Client: How does a binder grip a surface where charged side chains, small greasy patches and exposed loop backbone sit side by side? That is the problem posed by this DUF3558 domain-containing protein from the Terrabacteria group.

The target sequence: MPSSQPRTSRWAIVVLTALAVTSCHVPNTAAPAPSTAPGDLPVGTSSAAMPKPDTCKLGTRDGQPLPDPHCTPGAVNPAVRQDTIKDTICKTGWTKTVRPPTSKTNTMKAASARSYDLAPGDKGEYDHLVSLELGGAPDDPRNLWVEPGTIPNPKDAVENKLHAAVCSGLIQLAPAQKAIAGNWVTAFDTVGLRVAGGKVCLRDKPTSCVNGHRGDEDGN

The starting nanobody: QVQLVESGGGLVQAGGSLRLSCAASRSNVRILAFGWYRQAPGKQRELVADIDRRGSTNYADSVKGRFTIARDNAKNTAYLQMNSLKPEDTAVYYCNALTLSGPSGVLWGQGTQVTVSS

Predicted structure:
């Protein structure tokens, strides 16, 4: 309750004049959709440049490693779209058809290690940020990084459960790709999923669940 | 197999100081980053501070200006100097490390209790 406002009519008239000035400042139309989500991921290309030596830094979330988004923002395979998932990532064995040969990725791994200032003898997996089973670009250095850790890798479990959620229709492809690229550690929270008993469920509909992927390495 | 051992926890009065240590069990393993996390009863574990191998640091807002993380690469040891302690700093403090050695690249210690009495 306003306890002490004497009303003066002269200031009300001035306020109405200020509203007219405000209408001159508001002619810009809002964007068609609010853009609070991360931007679109790059489309993968085999000609993308490696980051320069010593320009990338590993980050962390909850004690887990993250790539540097400047160097490794993620990238997507243009053949994998929401309308093609049944013929691509949701088809058993498909990721093996797009996996690059080890001879190509070993050269890229060495350059990525130099970009992240890893010492000679430092080892780790050269791993896709957006996994092949989520339609990640297979051989674009913006989608590959030298990740600390080995088998089992907790990112693999996140990838497998996101894949199951996409292929079952619980979530859409593009949100899953953006979530894992932005922060794989928090990806389930970002897309509104939770894990319970080996299943992946919608957080706001706890009975809407699918089984997590159990045996596929690197996707299928 | 590398293990992390925390020490230096205990009971301290508000406004006091403690220094936590986290030693890796092997000195010939390269640690890419150390982190300190804490978990109070009934709360989620949260970052306190981390430090990479070049000395670049990050701090939680709640501890900036009061806590300092450091590392001694020769000893494979991280330290957390905690000054101006408050009762809300009471938690189990866990050391975390990233490495490219061995079968696990992510290591956690067993934790050390810090209790700040008012």

Consultant: Charges need partners, greasy patches need cover, and backbone needs well-aimed hydrogen bonds. Every structure here, and every verdict on binding, is computed rather than measured. Numbering runs sequentially along each chain, not by an antibody scheme, and swaps are always in the binder.

Client: I'm tempted to drop Gly105Val with Val106His, both in CDR3. Would I miss a better binder?

Consultant: No, predicted binding declines sharply. Gly105 originally skims the target's Pro148 to Thr150, and Val106 rests on its Gln64. The variant has no reliable pose, so crowding from the added bulk is only a guess. The starting design stays.

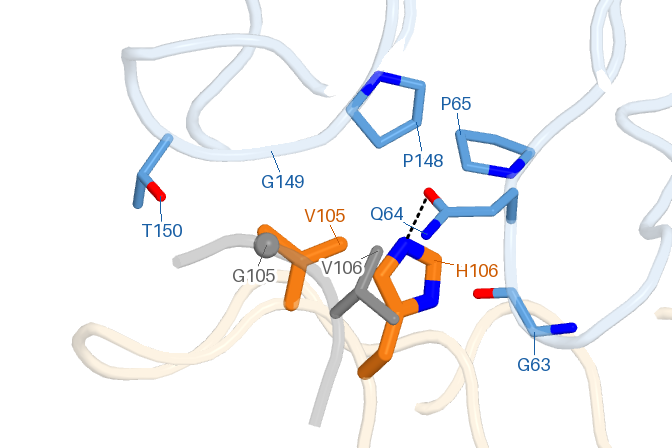
Gly105Val and Val106His near the target's Gln64 and Pro148, with old side chains gray, new ones orange and target residues blue. The close-ups each come from a single predicted structure, whose polar contacts are dashed; the text goes by what most predictions agree on, which may be fewer bonds.

Client: How would a binder carrying Ala33Phe in CDR1 and Leu100Phe in CDR3 fare?

Consultant: Likely better, and both swaps carry forward. Ala33 has no lasting contact, whereas Phe33 covers the target's Leu58 and Thr60. Phe100 keeps leucine's contacts with the target's Leu118, Asp122, Lys123 and Pro148, reaches Leu58, Gly124, Val146 and Glu147, and makes a backbone hydrogen bond with Lys123. Either ring may help by burying greasy surface.

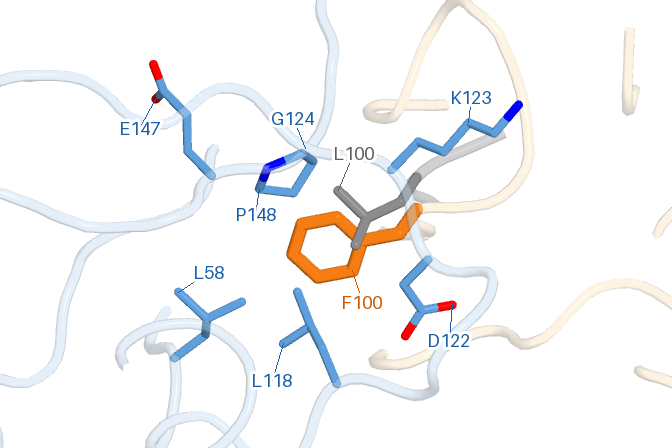
Leu100Phe among the target's Leu58, Leu118, Lys123 and Pro148.

Client: Would Phe100Leu with Pro103Ala, both in CDR3, make the binder better?

Consultant: Probably not; it looks worse than the best design so far. Leucine retreats to the target's Leu118, Asp122 and Pro148, while position 103 only grazes the target either way. The missing ring is the likelier cause.

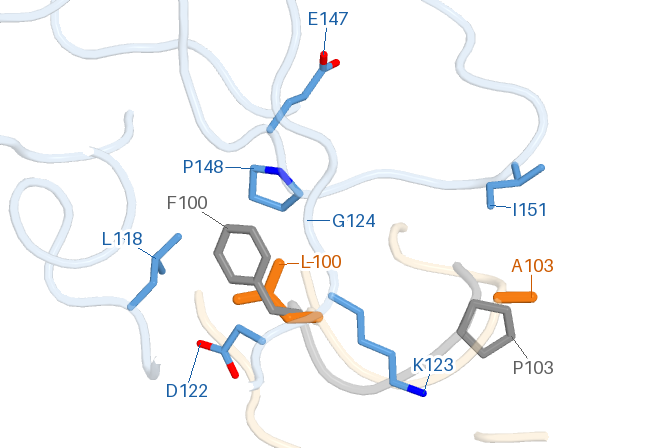
Phe100Leu and Pro103Ala by the target's Leu118, Pro148 and Ile151.

Client: What is the expected outcome of Asn28Thr with Leu32Tyr in CDR1?

Consultant: Probably improved binding, so both are kept. Position 28 makes no lasting contact before or after. Leu32 merely brushes the target's Leu58, but Tyr32 lies against Leu118 and hydrogen-bonds to Asp122 and the Ala119 backbone. A ring with a polar tip plausibly suits that mixed surface.

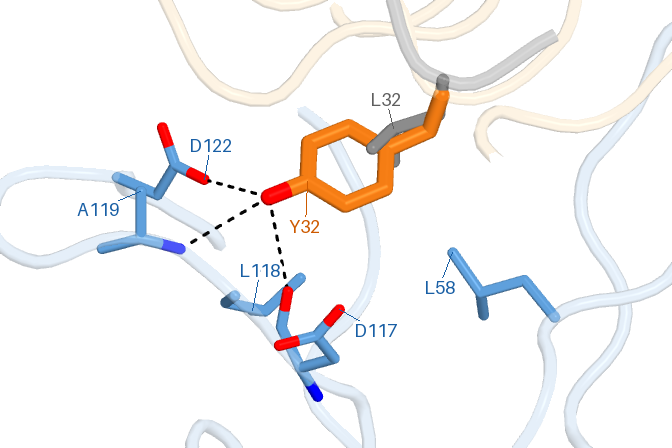
Leu32Tyr beside the target's Leu118, Ala119 and Asp122.

Client: How do Leu98Thr and Ser104Arg in CDR3 affect the bound state?

Consultant: It is predicted to be essentially unaltered, and neither is adopted. Position 98 trades the target's Pro65 for Pro148, perhaps an even exchange. Arg104, like the serine, stays at the fringe near the target's Gly149, without a salt bridge.

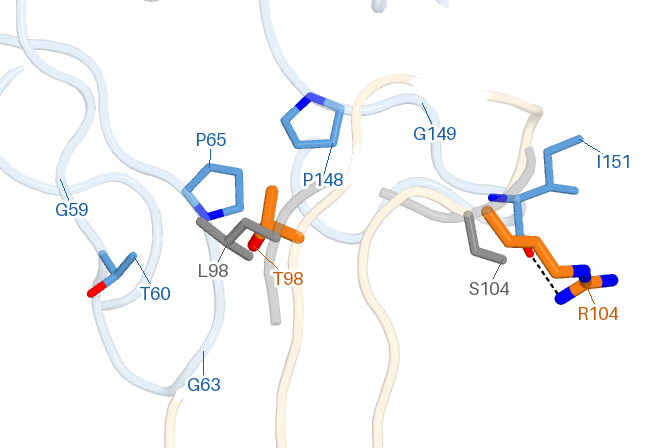
Leu98Thr and Ser104Arg near the target's Pro65, Pro148 and Gly149.

Client: Does the variant with Asp50Ser in CDR2 and Gly105Arg in CDR3 lose affinity?

Consultant: Yes, a loss is predicted, so neither stays. Ser50 gives up aspartate's hydrogen bond to the target's Thr60. Arg105 presses on the target's Pro148 and Gly149, which glycine only skims, while the binder's Tyr32 slips off Leu118 and its Phe33 off Leu58. Arginine may be nudging the binder out of place.

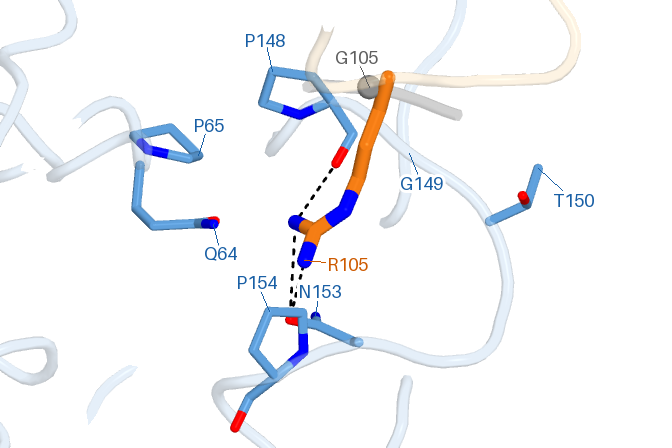
Gly105Arg next to the target's Pro148 and Gly149.

Client: Suppose I drop Phe34Met in CDR1 with Asp50Trp in CDR2. Would I miss a better binder?

Consultant: Yes, keep them; predicted binding improves, making this the best design so far. Position 34 has no steady target contact with either residue. Trp50 lays its ring against the target's Thr60, so covering that threonine may serve at least as well as hydrogen-bonding to it. The binder's Arg30 also gains a salt bridge to the target's Asp117, where Tyr32 now sits too.

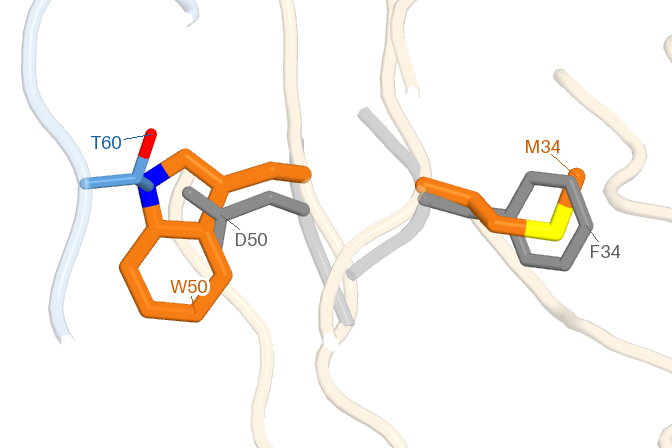
Asp50Trp and Phe34Met, with the target's Thr60.

Client: Were the binder to carry Tyr32Asn and Gly105Ala, how would it compare?

Consultant: Likely far worse. Tyr32 leans on the target's Asp117 and hydrogen-bonds to its backbone; the shorter asparagine only brushes Leu118 and Asp122. Ala105 touches the target's Pro148 but lacks glycine's backbone hydrogen bond with Gly149. Either loss could matter.

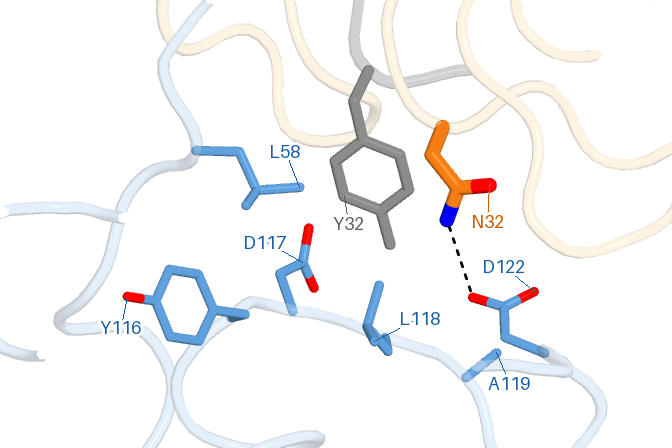
Tyr32Asn near the target's Asp117, Leu118 and Asp122.

Client: Would Tyr32Pro with Arg54Lys, in CDR2, improve things?

Consultant: Probably not; it looks much worse. Lys54 preserves arginine's salt bridge to the target's Asp54, but Pro32 holds no steady contact. That points to the lost tyrosine, though proline might also distort CDR1.

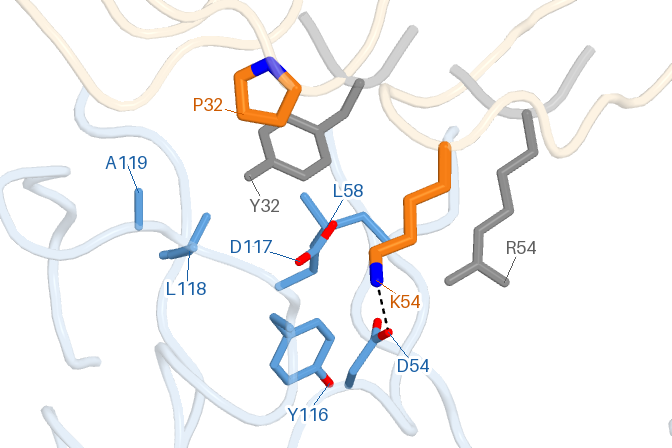
Tyr32Pro and Arg54Lys with the target's Asp54 and Asp117.

Client: What should I expect from Asp52Gln, in CDR2, with Phe100Leu?

Consultant: Probably greatly diminished binding. Gln52 trades a salt bridge with the target's Lys57 for a hydrogen bond to the Leu58 backbone. Leu100 lets go of the target's Leu58, Val146 and Glu147. The drop exceeds that in the earlier leucine trial, hinting that the charge matters too, although the parent designs differ.

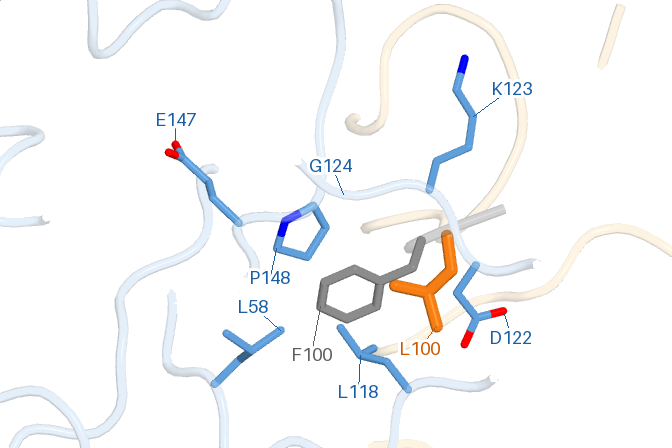
Phe100Leu among the target's Leu58, Leu118, Glu147 and Pro148.

Client: How would you characterise the impact of Tyr32Leu with Asn96Ser, in CDR3?

Consultant: The modelled bound state is strongly destabilised. Leu32 leaves the target's Asp117 for Pro148, with no hydroxyl to offer. Ser96 seems too short to keep asparagine's hydrogen bond to the target's Gly63 backbone. Their shares of the damage can't be separated.

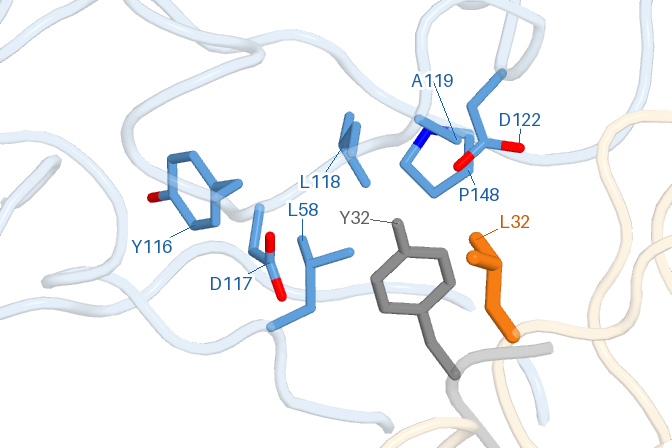
Tyr32Leu with the target's Asp117, Leu118 and Pro148.

Client: Does Tyr32Asn with Asn96Gly cost affinity?

Consultant: Yes, a large loss is predicted. The swaps remove the side chains that bond to the target's backbone at Asp117 and Gly63, but no trustworthy pose emerges to show what takes their place.

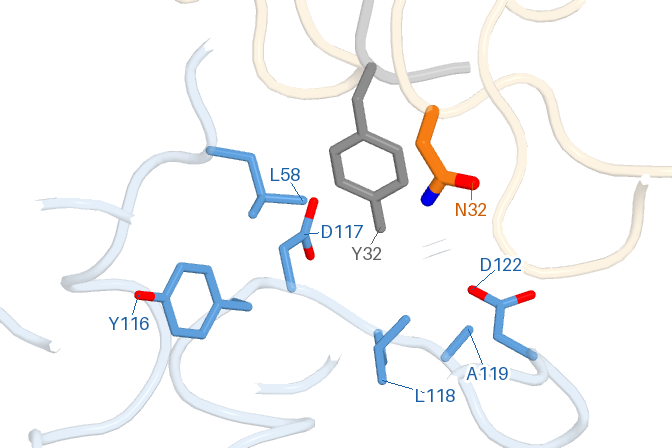
Tyr32Asn near the target's Tyr116, Asp117 and Leu118.

Client: I'm tempted to skip Phe100Ile with Val106Asp. Would I be passing up a better binder?

Consultant: No, predicted binding falls steeply. In the best design so far, Phe100 spans the target's Leu58, Leu118 and Pro148, and Val106 rests on Pro65 and Thr150. The variant's placement is uncertain, but branched isoleucine may fill a ring's space badly, and a charge beside proline may be costly to bury.

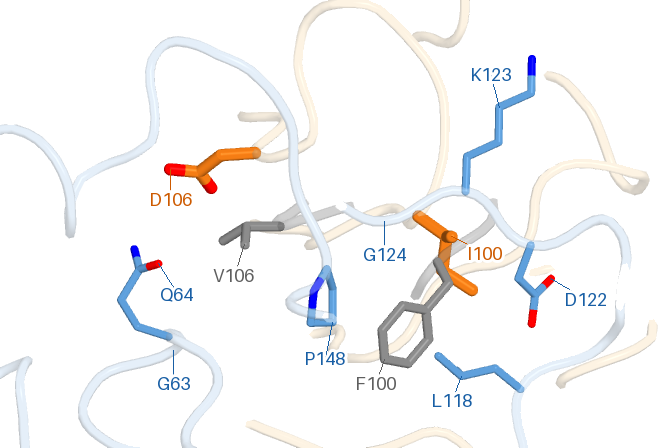
Phe100Ile and Val106Asp near the target's Gln64, Leu118 and Pro148.

Client: How would a binder with Tyr32Asp and Arg54Tyr fare?

Consultant: Likely far worse. With no dependable pose, I can only infer why: Asp32 would put negative charge near the target's Asp117, where tyrosine makes a hydrogen bond, and Tyr54 cannot keep arginine's salt bridge to the target's Asp54.

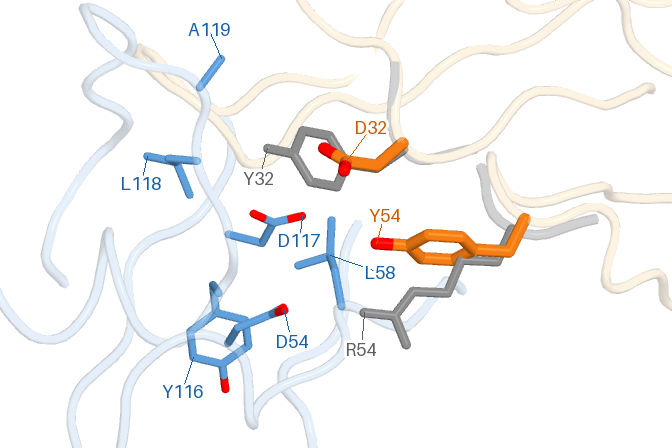
Tyr32Asp and Arg54Tyr laid onto the earlier design's pose, by the target's Asp54 and Asp117.

Client: Would Phe33Tyr with Phe100Asn make the binder better?

Consultant: Probably not; it looks far worse. Tyr33 gains a hydrogen bond to the target's Thr60 but leaves Leu58 and Gly59. Of phenylalanine's partners, Asn100 retains only Asp122. I suspect a small amide is a poor cover for that largely greasy patch.

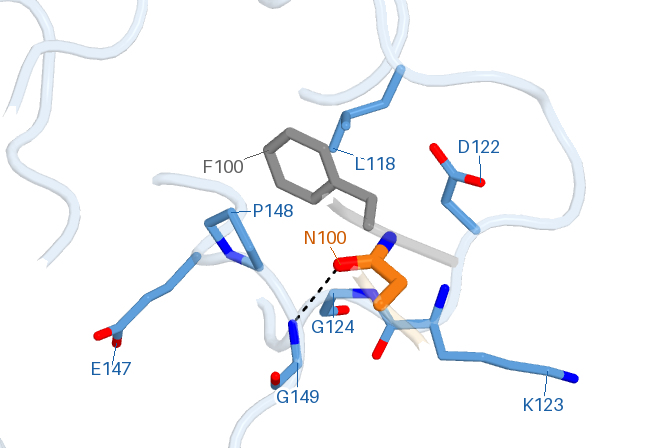
Phe100Asn with the target's Leu118, Asp122 and Pro148.

Client: What is the expected outcome of Arg53Ile, in CDR2, with Val106Leu?

Consultant: Probably much weaker binding. Ile53 forfeits the salt bridge to the target's Asp117 and finds no replacement. Leu106 keeps the target's Pro65 but loses Thr150, and the binder's Asn96 comes away from Gly63. Lost charge pairing and misplaced bulk are both plausible causes.

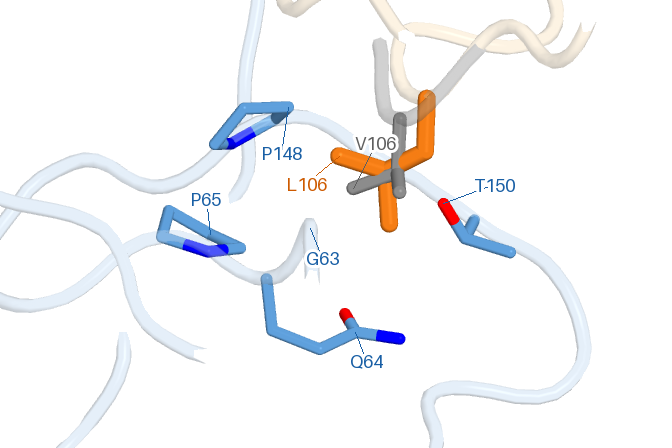
Val106Leu near the target's Gly63, Pro65 and Thr150.

Client: What do Phe33Met and Trp50Thr do to the bound state?

Consultant: Its predicted stability is about unchanged, and neither is adopted. Met33 only grazes the target's Lys57, Leu58 and Thr60, and Thr50 barely reaches Thr60, looser than the rings they replace. The binder's Tyr32 gains hydrogen bonds to the target's Leu58 and Tyr116 backbones, which may compensate. Those rings appear dispensable.

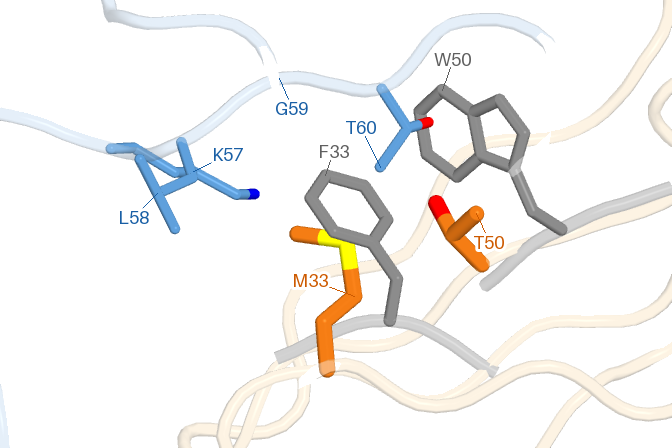
Phe33Met and Trp50Thr beside the target's Lys57, Leu58 and Thr60.

Client: Which design comes out best overall?

Consultant: The one carrying Asn28Thr, Leu32Tyr, Ala33Phe, Phe34Met, Asp50Trp and Leu100Phe. It has a confidently modelled interface and is predicted to bind far better than the start.

Its sequence: QVQLVESGGGLVQAGGSLRLSCAASRSTVRIYFMGWYRQAPGKQRELVAWIDRRGSTNYADSVKGRFTIARDNAKNTAYLQMNSLKPEDTAVYYCNALTFSGPSGVLWGQGTQVTVSS

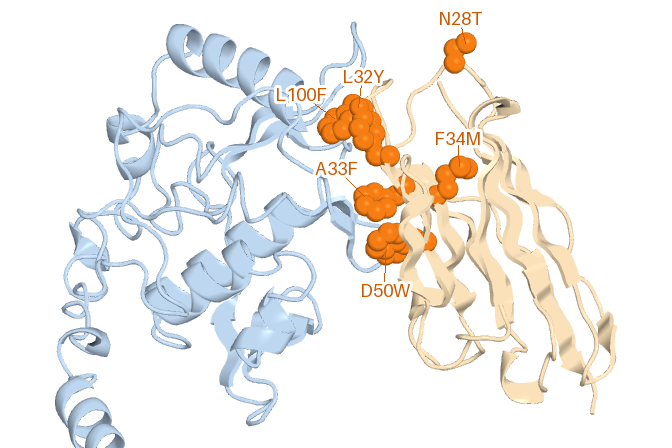
The whole final complex, target pale blue and binder pale orange, with side chains that differ from the start as orange spheres.

Client: So what does this target want from a binder?

Consultant: Swaps came in pairs, so individual credit is inferred. The predictions most consistently favor phenylalanine at binder position 100, spanning the target's Leu58, Leu118, Val146 and Pro148, and tyrosine at 32, combining a ring with hydrogen bonding around the target's Asp117.

Around these, they favor matched charges: the binder's Arg30 and Arg53 for the target's Asp117, Arg54 for its Asp54, and Asp52 for its Lys57. The binder's Asn96 and framework Tyr37 hydrogen-bond to the target's Gly63 backbone, while Gly105 and compact, nonpolar Val106 fit along its Gly149 and Thr150. Binder positions 33, 50, 98 and 104 look more forgiving.

The predictions argue against non-aromatic residues at 32 or 100, any side chain at 105, shortening Asn96, bulk or charge at 106, and removing the charges in CDR2.